The target is the bacterial putative septation protein SpoVG. The site in question combines a helix rich in charged residues, neighboring strands and loops, and an acidic C-terminal tail that ends in two phenylalanines. The binder is a nanobody of 120 residues.

Target sequence: MEITEITVSVRDEDKLKAFVNVTFDDCFVVRGMKVIKGVTGYFVSMPSRKMNDGTFRDIAHPITNEFREKLEKAVLEKYKQESRRDGRRPSKNDDEFF

Starting nanobody: EVQLVESGGGVVQPGGSLRLSCAASGFPVGSNRLYWYRQAAGIERELIAAIYLDGTTKYVDSVKGRFTISRDNSENTMYLQMNSLRAEDTGLYYCATRIFDDSGREHIYWGQGTLVTVSS

Structure prediction before any mutation:
């Protein structure tokens, strides 16, 4: 399963850094991913829905840790590129993108 | 139950070396991203090193070239080799992991920490 396109819409907010759409195998898109500034640095949040008990459940997400790492690395690299292109600097340097 | 237990802290002279261990249970170290943090007195906990699933490692500038993160999947243990220690490396060292649940939500698990003192 190959990541074939990533679109990043950069935000000027403290925690929510970007909205992201990812296309797989040139044939399937997942919208509503986000780049979030979290405790361990920046990470990628999946599209989710709020459940009746107030918890959240991802509606599309990797089911293996290996693919989640692959996806997150690709999205965060694209986010870095788009942040530079917009003339913005990330609020964190490369040391904070773990 | 996810559990992380650090060990190997102690007192060492400047320029010395120390190896920390992080024994993990309840998850495989080879399938989860692992981290080392440190906390000096009166300061926020600082992320200093990570090891990714593919074995790639990353370090903050203040420890690059001196510290090496590694893991042994057969022992389910992560390590931090600390060389050329300096007084500013003194602090409480924690290991941590990131685990996603069945709903896809991220959870961070921490050890209790092991103390490293670098003094003359």
């Amino acid at each position: 399963m190959e990541i074939t396109e990533i679109t990043v819409s950069v935000r000027d907010e403290d925690k929510l850094k970007a909205f992201v759409n990812v296309t797989f195998d040139d044939c399937f898109v997942v919208r509503g991913m986000k780049v979030i500034k979290g405790v361990t640095g920046y990470f990628v949040s999946m599209p989710s829905r709020k459940m009746n008990d107030g918890t959240f459940r991802d509606i599309a997400h990797p089911i293996t840790n290996e693919f989640r790492e692959k996806l997150e690395k690709a999205v965060l690299e694209k986010y870095k590129q788009e942040s530079r292109r917009d003339g913005r600097r990330p609020s964190k340097n490369d040391d904070e993108f773990f | 139950e996810v559990q992380l237990v650090e060990s190997g802290g102690g007192v060492v002279q400047p320029g010395g070396s120390l190896r920390l261990s992080c024994a993990a249970s309840g998850f495989p170290v080879g399938s989860n991203r692992l981290y080392w943090y440190r906390q000096a007195a009166g300061i926020e906990r600082e992320l200093i090193a990570a090891i990714y699933l593919d074995g790639t490692t990353k370090y903050v500038d203040s420890v690059k070239g001196r510290f090496t993160i590694s893991r042994d999947n057969s022992e389910n243990t992560m390590y931090l080799q600390m060389n050329s220690l300096r007084a500013e490396d003194t602090g409480l060292y924690y290991c941590a992991t990131r685990i996603f649940d069945d709903s896809g939500r991220e959870h961070i698990y921490w050890g209790q920490g092991t103390l490293v003192t670098v003094s003359s």

All structures and outcomes here are computed rather than measured, so read every effect on binding as a prediction. Each mutant is made from, and compared with, the template, meaning the best design so far. Mutations are always in the nanobody, whose numbering is sequential and follows no antibody scheme.

## Mutant 1: N32G

Asn32, in CDR1, hydrogen-bonds to Asn65 on the target's helix, and N32G removes its side chain. The modeling suggests that this loosens binding relative to the template. The mutant cannot be placed reliably on the target, so its contacts are unknown. The missing hydrogen bond and glycine's flexibility are both plausible causes.

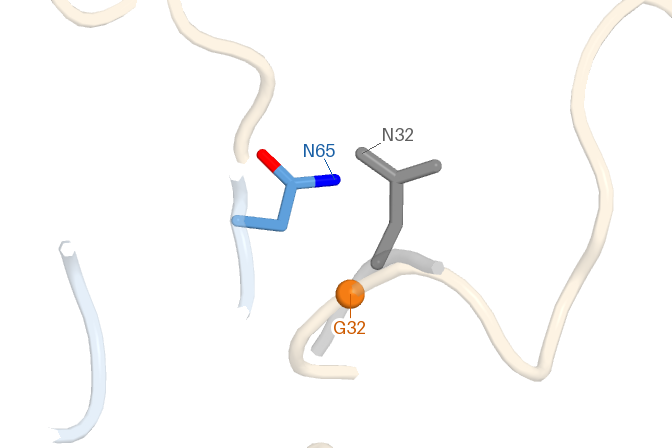
N32G beside target Asn65, with the old side chain in gray, the new residue in orange and the target in blue. Each close-up shows one of several predicted models, with close polar atoms joined by dashes; the text goes by what most predictions agree on, which may be fewer bonds.

## Mutant 2: R105F

Arg105, in CDR3, rests against the target's Phe56 and forms a salt bridge with its Asp58. With R105F, predicted affinity sinks below the template's. No dependable binding pose emerges. A phenyl ring could in principle pack against Phe56, but it has no hydrogen bond donor for Asp58, which may explain the loss.

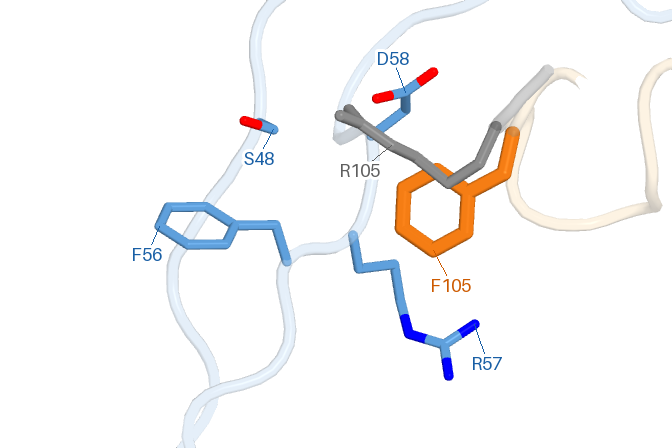
R105F with target Ser48, Phe56, Arg57 and Asp58.

## Mutant 3: A50V

Ala50, in CDR2, has no consistent contact with the target, and A50V enlarges it. As far as predicted binding goes, the mutation is neutral. Val50 reaches Phe97 in the target's tail, but that added packing apparently earns too little to matter.

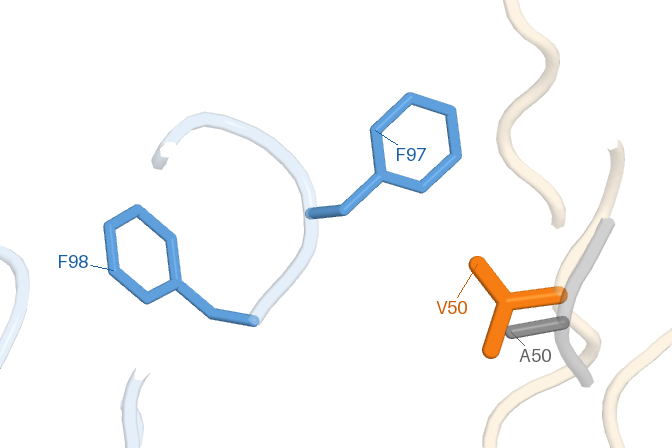
A50V with target Phe97 and Phe98.

## Mutant 4: A50L

A50L puts a longer hydrophobic side chain at the same unengaged position. Its computed effect on binding is essentially null. Leu50 only grazes the target's Phe98. The nanobody's Tyr37 and Tyr52 gain packing against target Thr40 and Glu69 respectively, while its Arg98 loses a salt bridge to Glu69, so gains and losses may cancel.

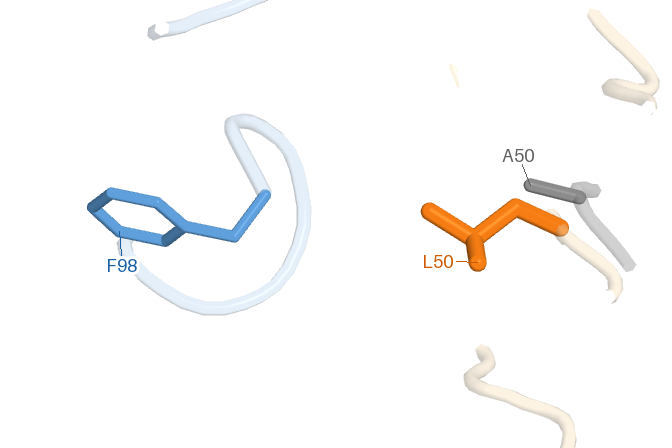
A50L with target Phe98.

## Mutant 5: F100Y

Phe100, in CDR3, lies against the target's Arg68, and F100Y adds a hydroxyl to its ring. The predicted outcome is no real change in affinity, and the starting design remains the template. Tyr100 keeps the same packing, which suggests that the ring does the work. Aromatic faces are generally good partners for arginine's flat, positive group.

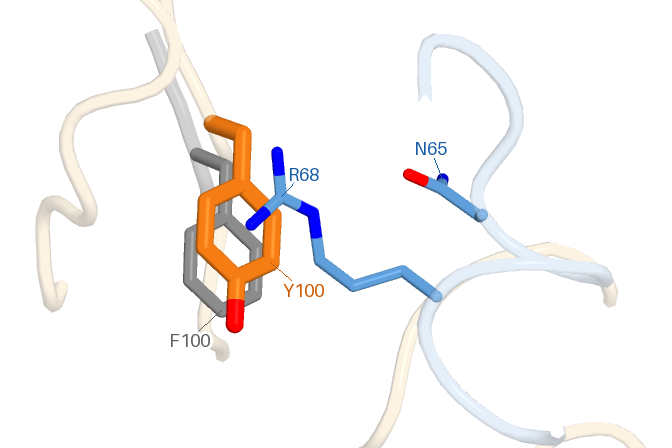
F100Y with target Asn65 and Arg68.

## Mutant 6: R105Q

R105Q replaces the arginine that contacts target Phe56 and Asp58 with a shorter, uncharged amide. The modeled complex suggests that this tightens binding, and the mutant becomes the template.

Gln105 still packs against Phe56 and exchanges the salt bridge to Asp58 for a hydrogen bond. Taken with R105F, this implies that the position needs a polar partner for Asp58 but no full charge. Glutamine may cost less than arginine to strip of water and hold still.

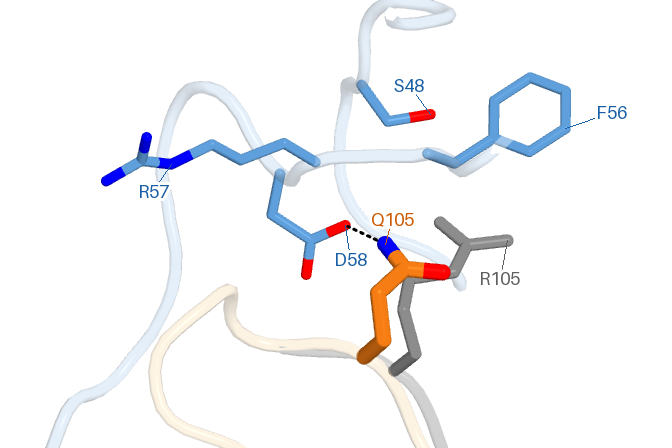
R105Q with target Ser48, Phe56, Arg57 and Asp58.

## Mutant 7: E106M

Glu106, next along CDR3, only brushes the target's Phe43. The E106M mutant's predicted affinity rises above the template's, so the mutation is carried forward with R105Q. Met106 settles against Phe43. A flexible, nonpolar side chain probably suits that ring better than a carboxylate, which prefers to stay in water.

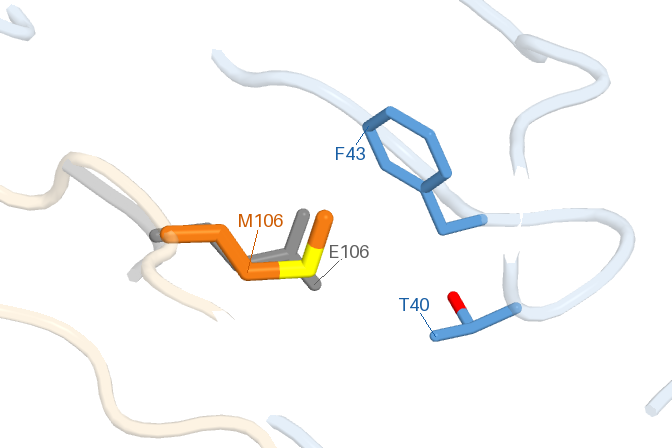
E106M with target Thr40 and Phe43.

## Mutant 8: F100K

F100K swaps the ring that lies against the target's Arg68 for a lysine. For predicted binding, this is strongly detrimental. The model finds no trustworthy pose, so the explanation rests on chemistry: lysine lacks the aromatic face that phenylalanine and tyrosine share, and it would bring a positive charge close to the arginine.

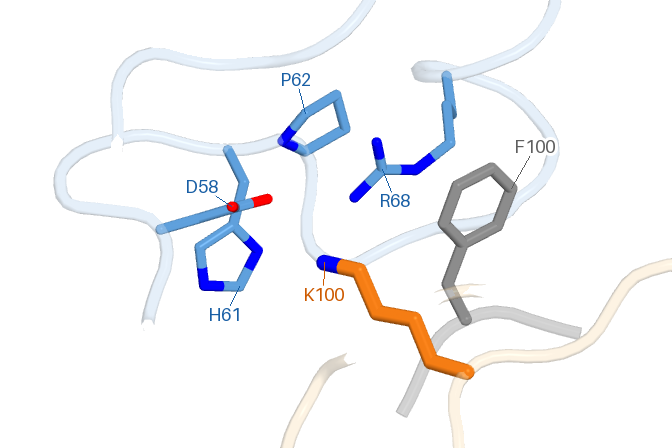
F100K laid onto the template's pose, with target Asp58, His61, Pro62 and Arg68.

## Mutant 9: S103G

Ser103, in CDR3, packs against the target's Arg57 and makes a backbone-to-backbone hydrogen bond with its Asp58. The computed effect of S103G on binding is favorable, and it joins the template.

Gly103 gives up the packing but keeps the backbone bond, perhaps letting the loop meet the strand with less strain. Distant contacts shift too. The nanobody's Tyr52 regains the packing on target Phe98 that it had at the start, and its Asp54 loses a salt bridge to target Lys73. Its Asp61 gains a backbone hydrogen bond to target Asp95 while approaching the like-charged Asp94. The benefit may therefore not be purely local.

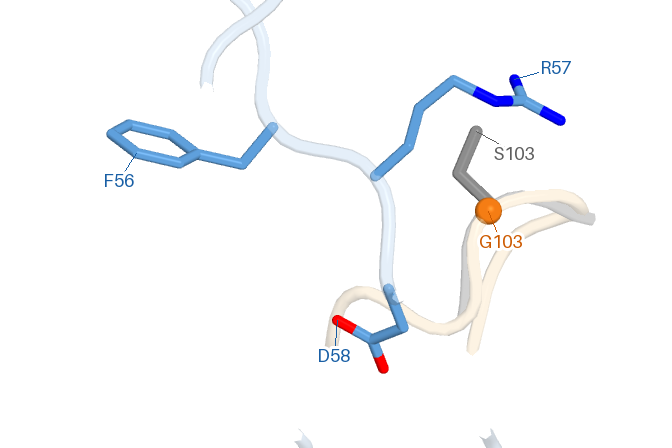
S103G with target Phe56, Arg57 and Asp58.

## Mutant 10: G104S

Gly104, in CDR3, lightly touches the target's Asp58, His61 and Arg68. For G104S, the predicted outcome is a large loss of affinity.

Ser104 nevertheless hydrogen-bonds to Asp58 and Arg68 and packs against Asp58 and His61, so the local contacts do not explain the result. The loop may need glycine's small size or backbone freedom. The nanobody's Val60 and Asp61 also lose their hold on target Asp95, hinting at a shifted fit.

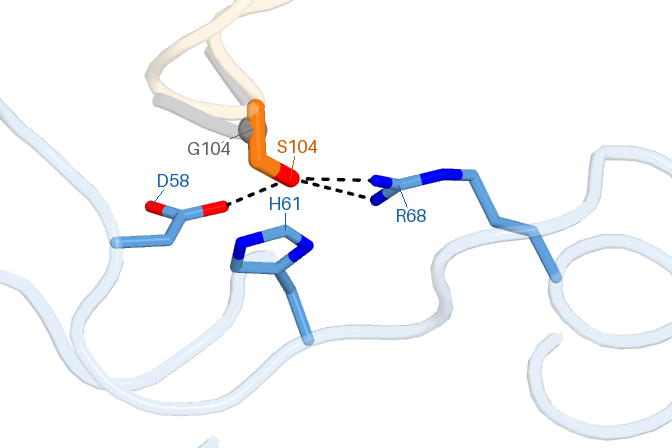
G104S with target Asp58, His61 and Arg68.

## Mutant 11: N32H

N32H puts an imidazole in place of the amide that hydrogen-bonds to the target's Asn65. The modeled complex suggests that binding is about unchanged, and the template keeps Asn32. His32 makes an equivalent bond. Alongside N32G, this suggests that having a polar partner for Asn65 matters more than its exact shape.

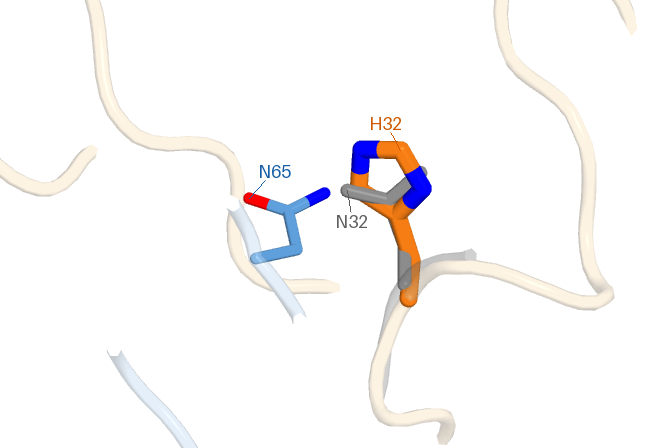
N32H with target Asn65.

## Mutant 12: R33Y

Arg33, in CDR1, forms salt bridges with Glu69 and Glu72 on the target's helix. The R33Y mutant's affinity is expected to fall below the template's. Tyr33 packs against Glu69 and hydrogen-bonds to it, but both bridges are gone, as is the one from nanobody Arg98 to Glu69. A neutral donor seems only a partial substitute for positive charge here.

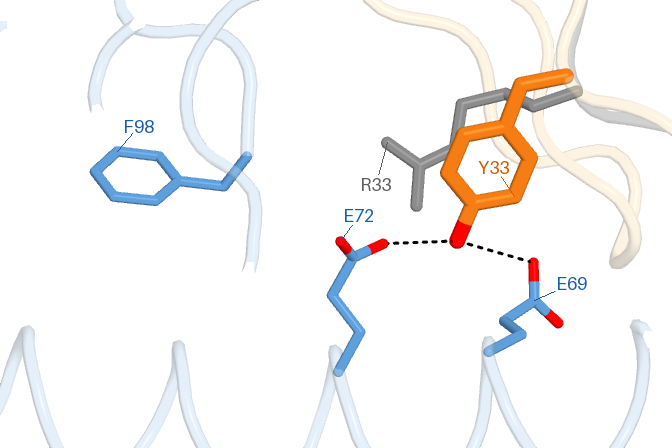
R33Y with target Glu69, Glu72 and Phe98.

## Mutant 13: Y52F

Tyr52, in CDR2, packs against the target's last residue, Phe98, and hydrogen-bonds to its backbone. Y52F removes just the hydroxyl. In terms of modeled binding, this is detrimental. Phe52 loses both contacts and merely skims target Glu69, so the hydroxyl's bond probably helps hold the tail against the ring.

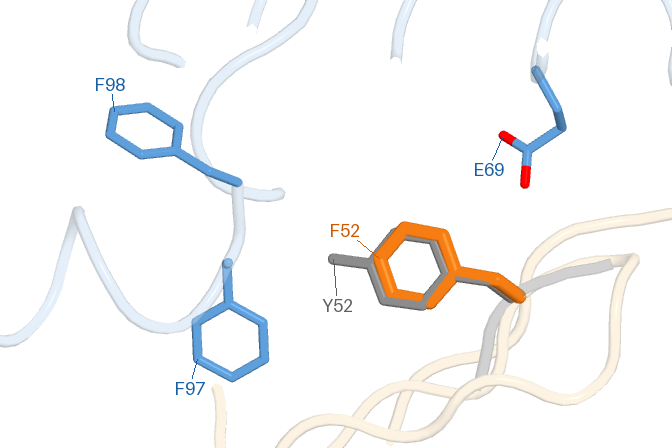
Y52F with target Glu69, Phe97 and Phe98.

## Mutant 14: Y59H

Tyr59, in CDR2, makes only glancing contact with the target's Asp94 and Phe97. The computed effect of Y59H on binding is negligible, and it is not kept. His59 has no lasting target contact, while its neighbor Lys58 gains packing on target Asp95. The position appears peripheral.

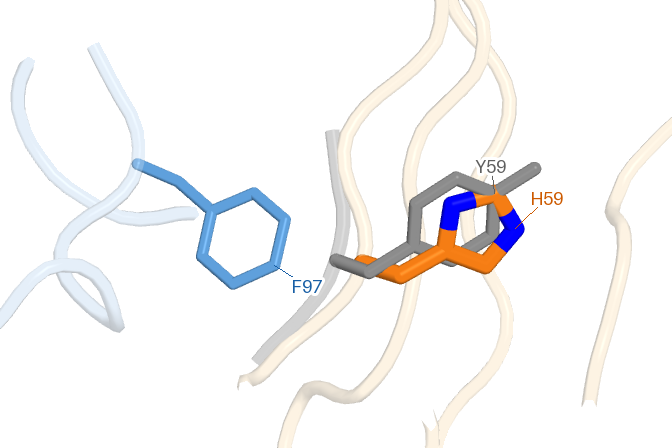
Y59H with target Phe97.

## Mutant 15: L53Y

Leu53, in CDR2, sits against Asn65 and Glu69 on the target's helix. The prediction for L53Y is a steep loss of affinity. Tyr53 packs against target Glu66 and Glu69, leaving Asn65, and the nanobody's Val60 and Asp61 let go of target Asp95. The larger ring may fit the helix poorly and displace the binder.

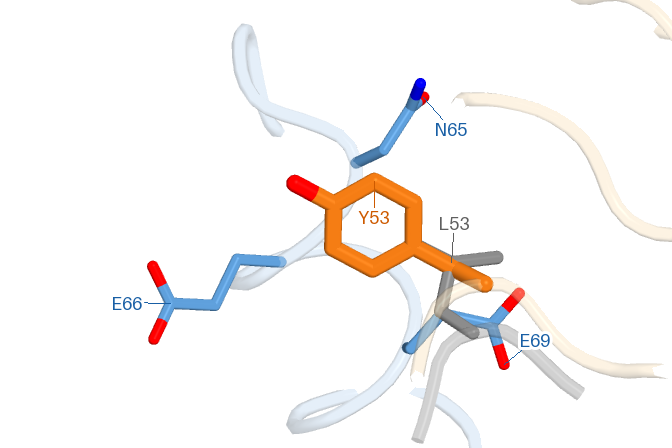
L53Y with target Asn65, Glu66 and Glu69.

## Mutant 16: L53N

L53N replaces the same leucine, lying on target Asn65 and Glu69, with a polar residue of broadly similar shape. The modeled complex suggests much looser binding. Asn53 retains only the Glu69 contact. Both replacements lose Asn65, so leucine's size and nonpolar surface probably matter together. Even polar helix residues offer carbon atoms to pack against.

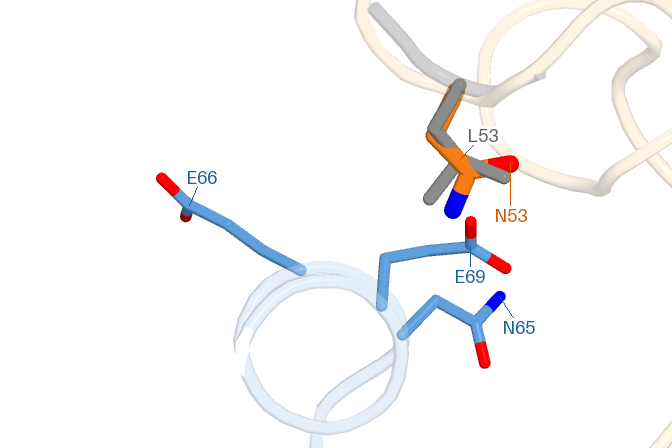
L53N with target Asn65, Glu66 and Glu69.

## Mutant 17: Y52T

Y52T exchanges the tyrosine that holds the target's Phe98 for a short residue that still carries a hydroxyl. Predicted affinity drops far below the template's. Thr52 loses Phe98 and scarcely reaches target Glu69. Its hydroxyl presumably falls short of the tail, and the greater loss than with Y52F suggests that the ring's bulk also contributes.

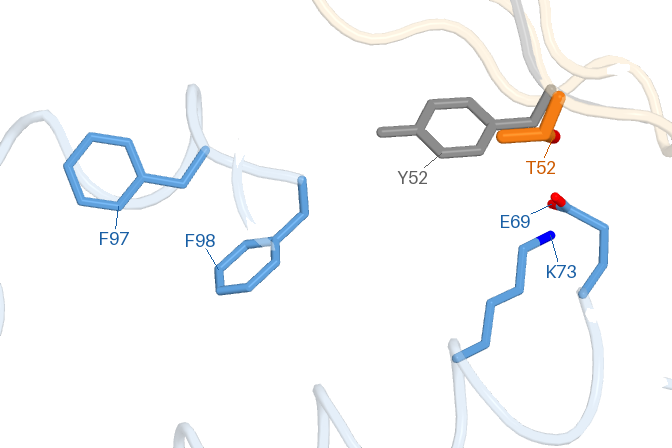
Y52T with target Glu69, Lys73, Phe97 and Phe98.

## Mutant 18: R33P

R33P substitutes proline for the arginine that pairs with target Glu69 and Glu72. As far as predicted binding goes, it is severely detrimental. Pro33 makes no stable target contact, and the nanobody's contacts with target Asp95 disappear. Unlike tyrosine, proline cannot donate a hydrogen bond, and it may also distort CDR1, which would explain the heavier penalty.

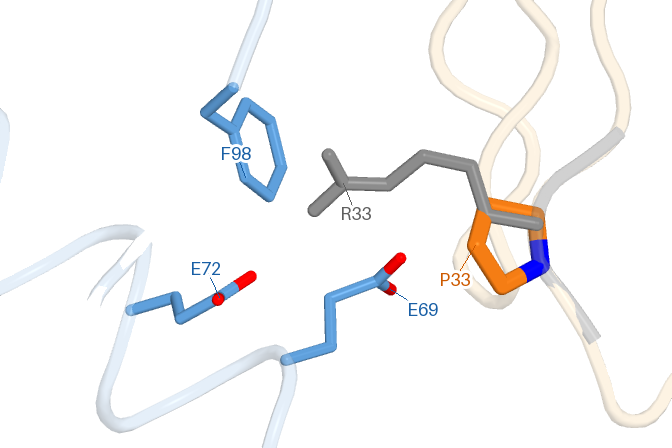
R33P with target Glu69, Glu72 and Phe98.

## What the target favors

The best design is S103G+R105Q+E106M, predicted to bind far better than the starting nanobody, with a confidently modeled interface.

Final sequence: EVQLVESGGGVVQPGGSLRLSCAASGFPVGSNRLYWYRQAAGIERELIAAIYLDGTTKYVDSVKGRFTISRDNSENTMYLQMNSLRAEDTGLYYCATRIFDDGGQMHIYWGQGTLVTVSS

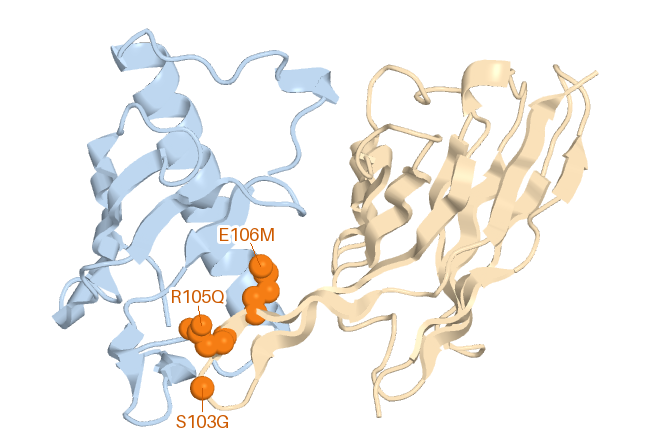
The final complex, with the target in pale blue, the nanobody in pale orange and S103G+R105Q+E106M as orange spheres.

At the target's helix, the predictions favor positive charge facing Glu69 and Glu72, supplied by the binder's Arg33 and Arg98, although Arg98 is untested by mutation. They also favor a hydrogen-bonding side chain at binder position 32, leucine at 53, and an aromatic ring at 100 against target Arg68. At the tail, they favor the binder's Tyr52, with both ring and hydroxyl, to hold target Phe98. Binder positions 50 and 59 tolerate the changes tried without benefit.

The predicted gains all come from mutations where CDR3 meets the target's strands: glycine at 103, a neutral hydrogen bond donor at 105 for target Asp58, and a nonpolar side chain at 106 for target Phe43.

The predictions argue against glycine at binder position 32, losing the charge at 33, trimming Tyr52, a bulky or polar residue at 53, lysine at 100 and phenylalanine at 105. They also favor keeping Gly104, where serine adds contacts yet sharply weakens modeled binding.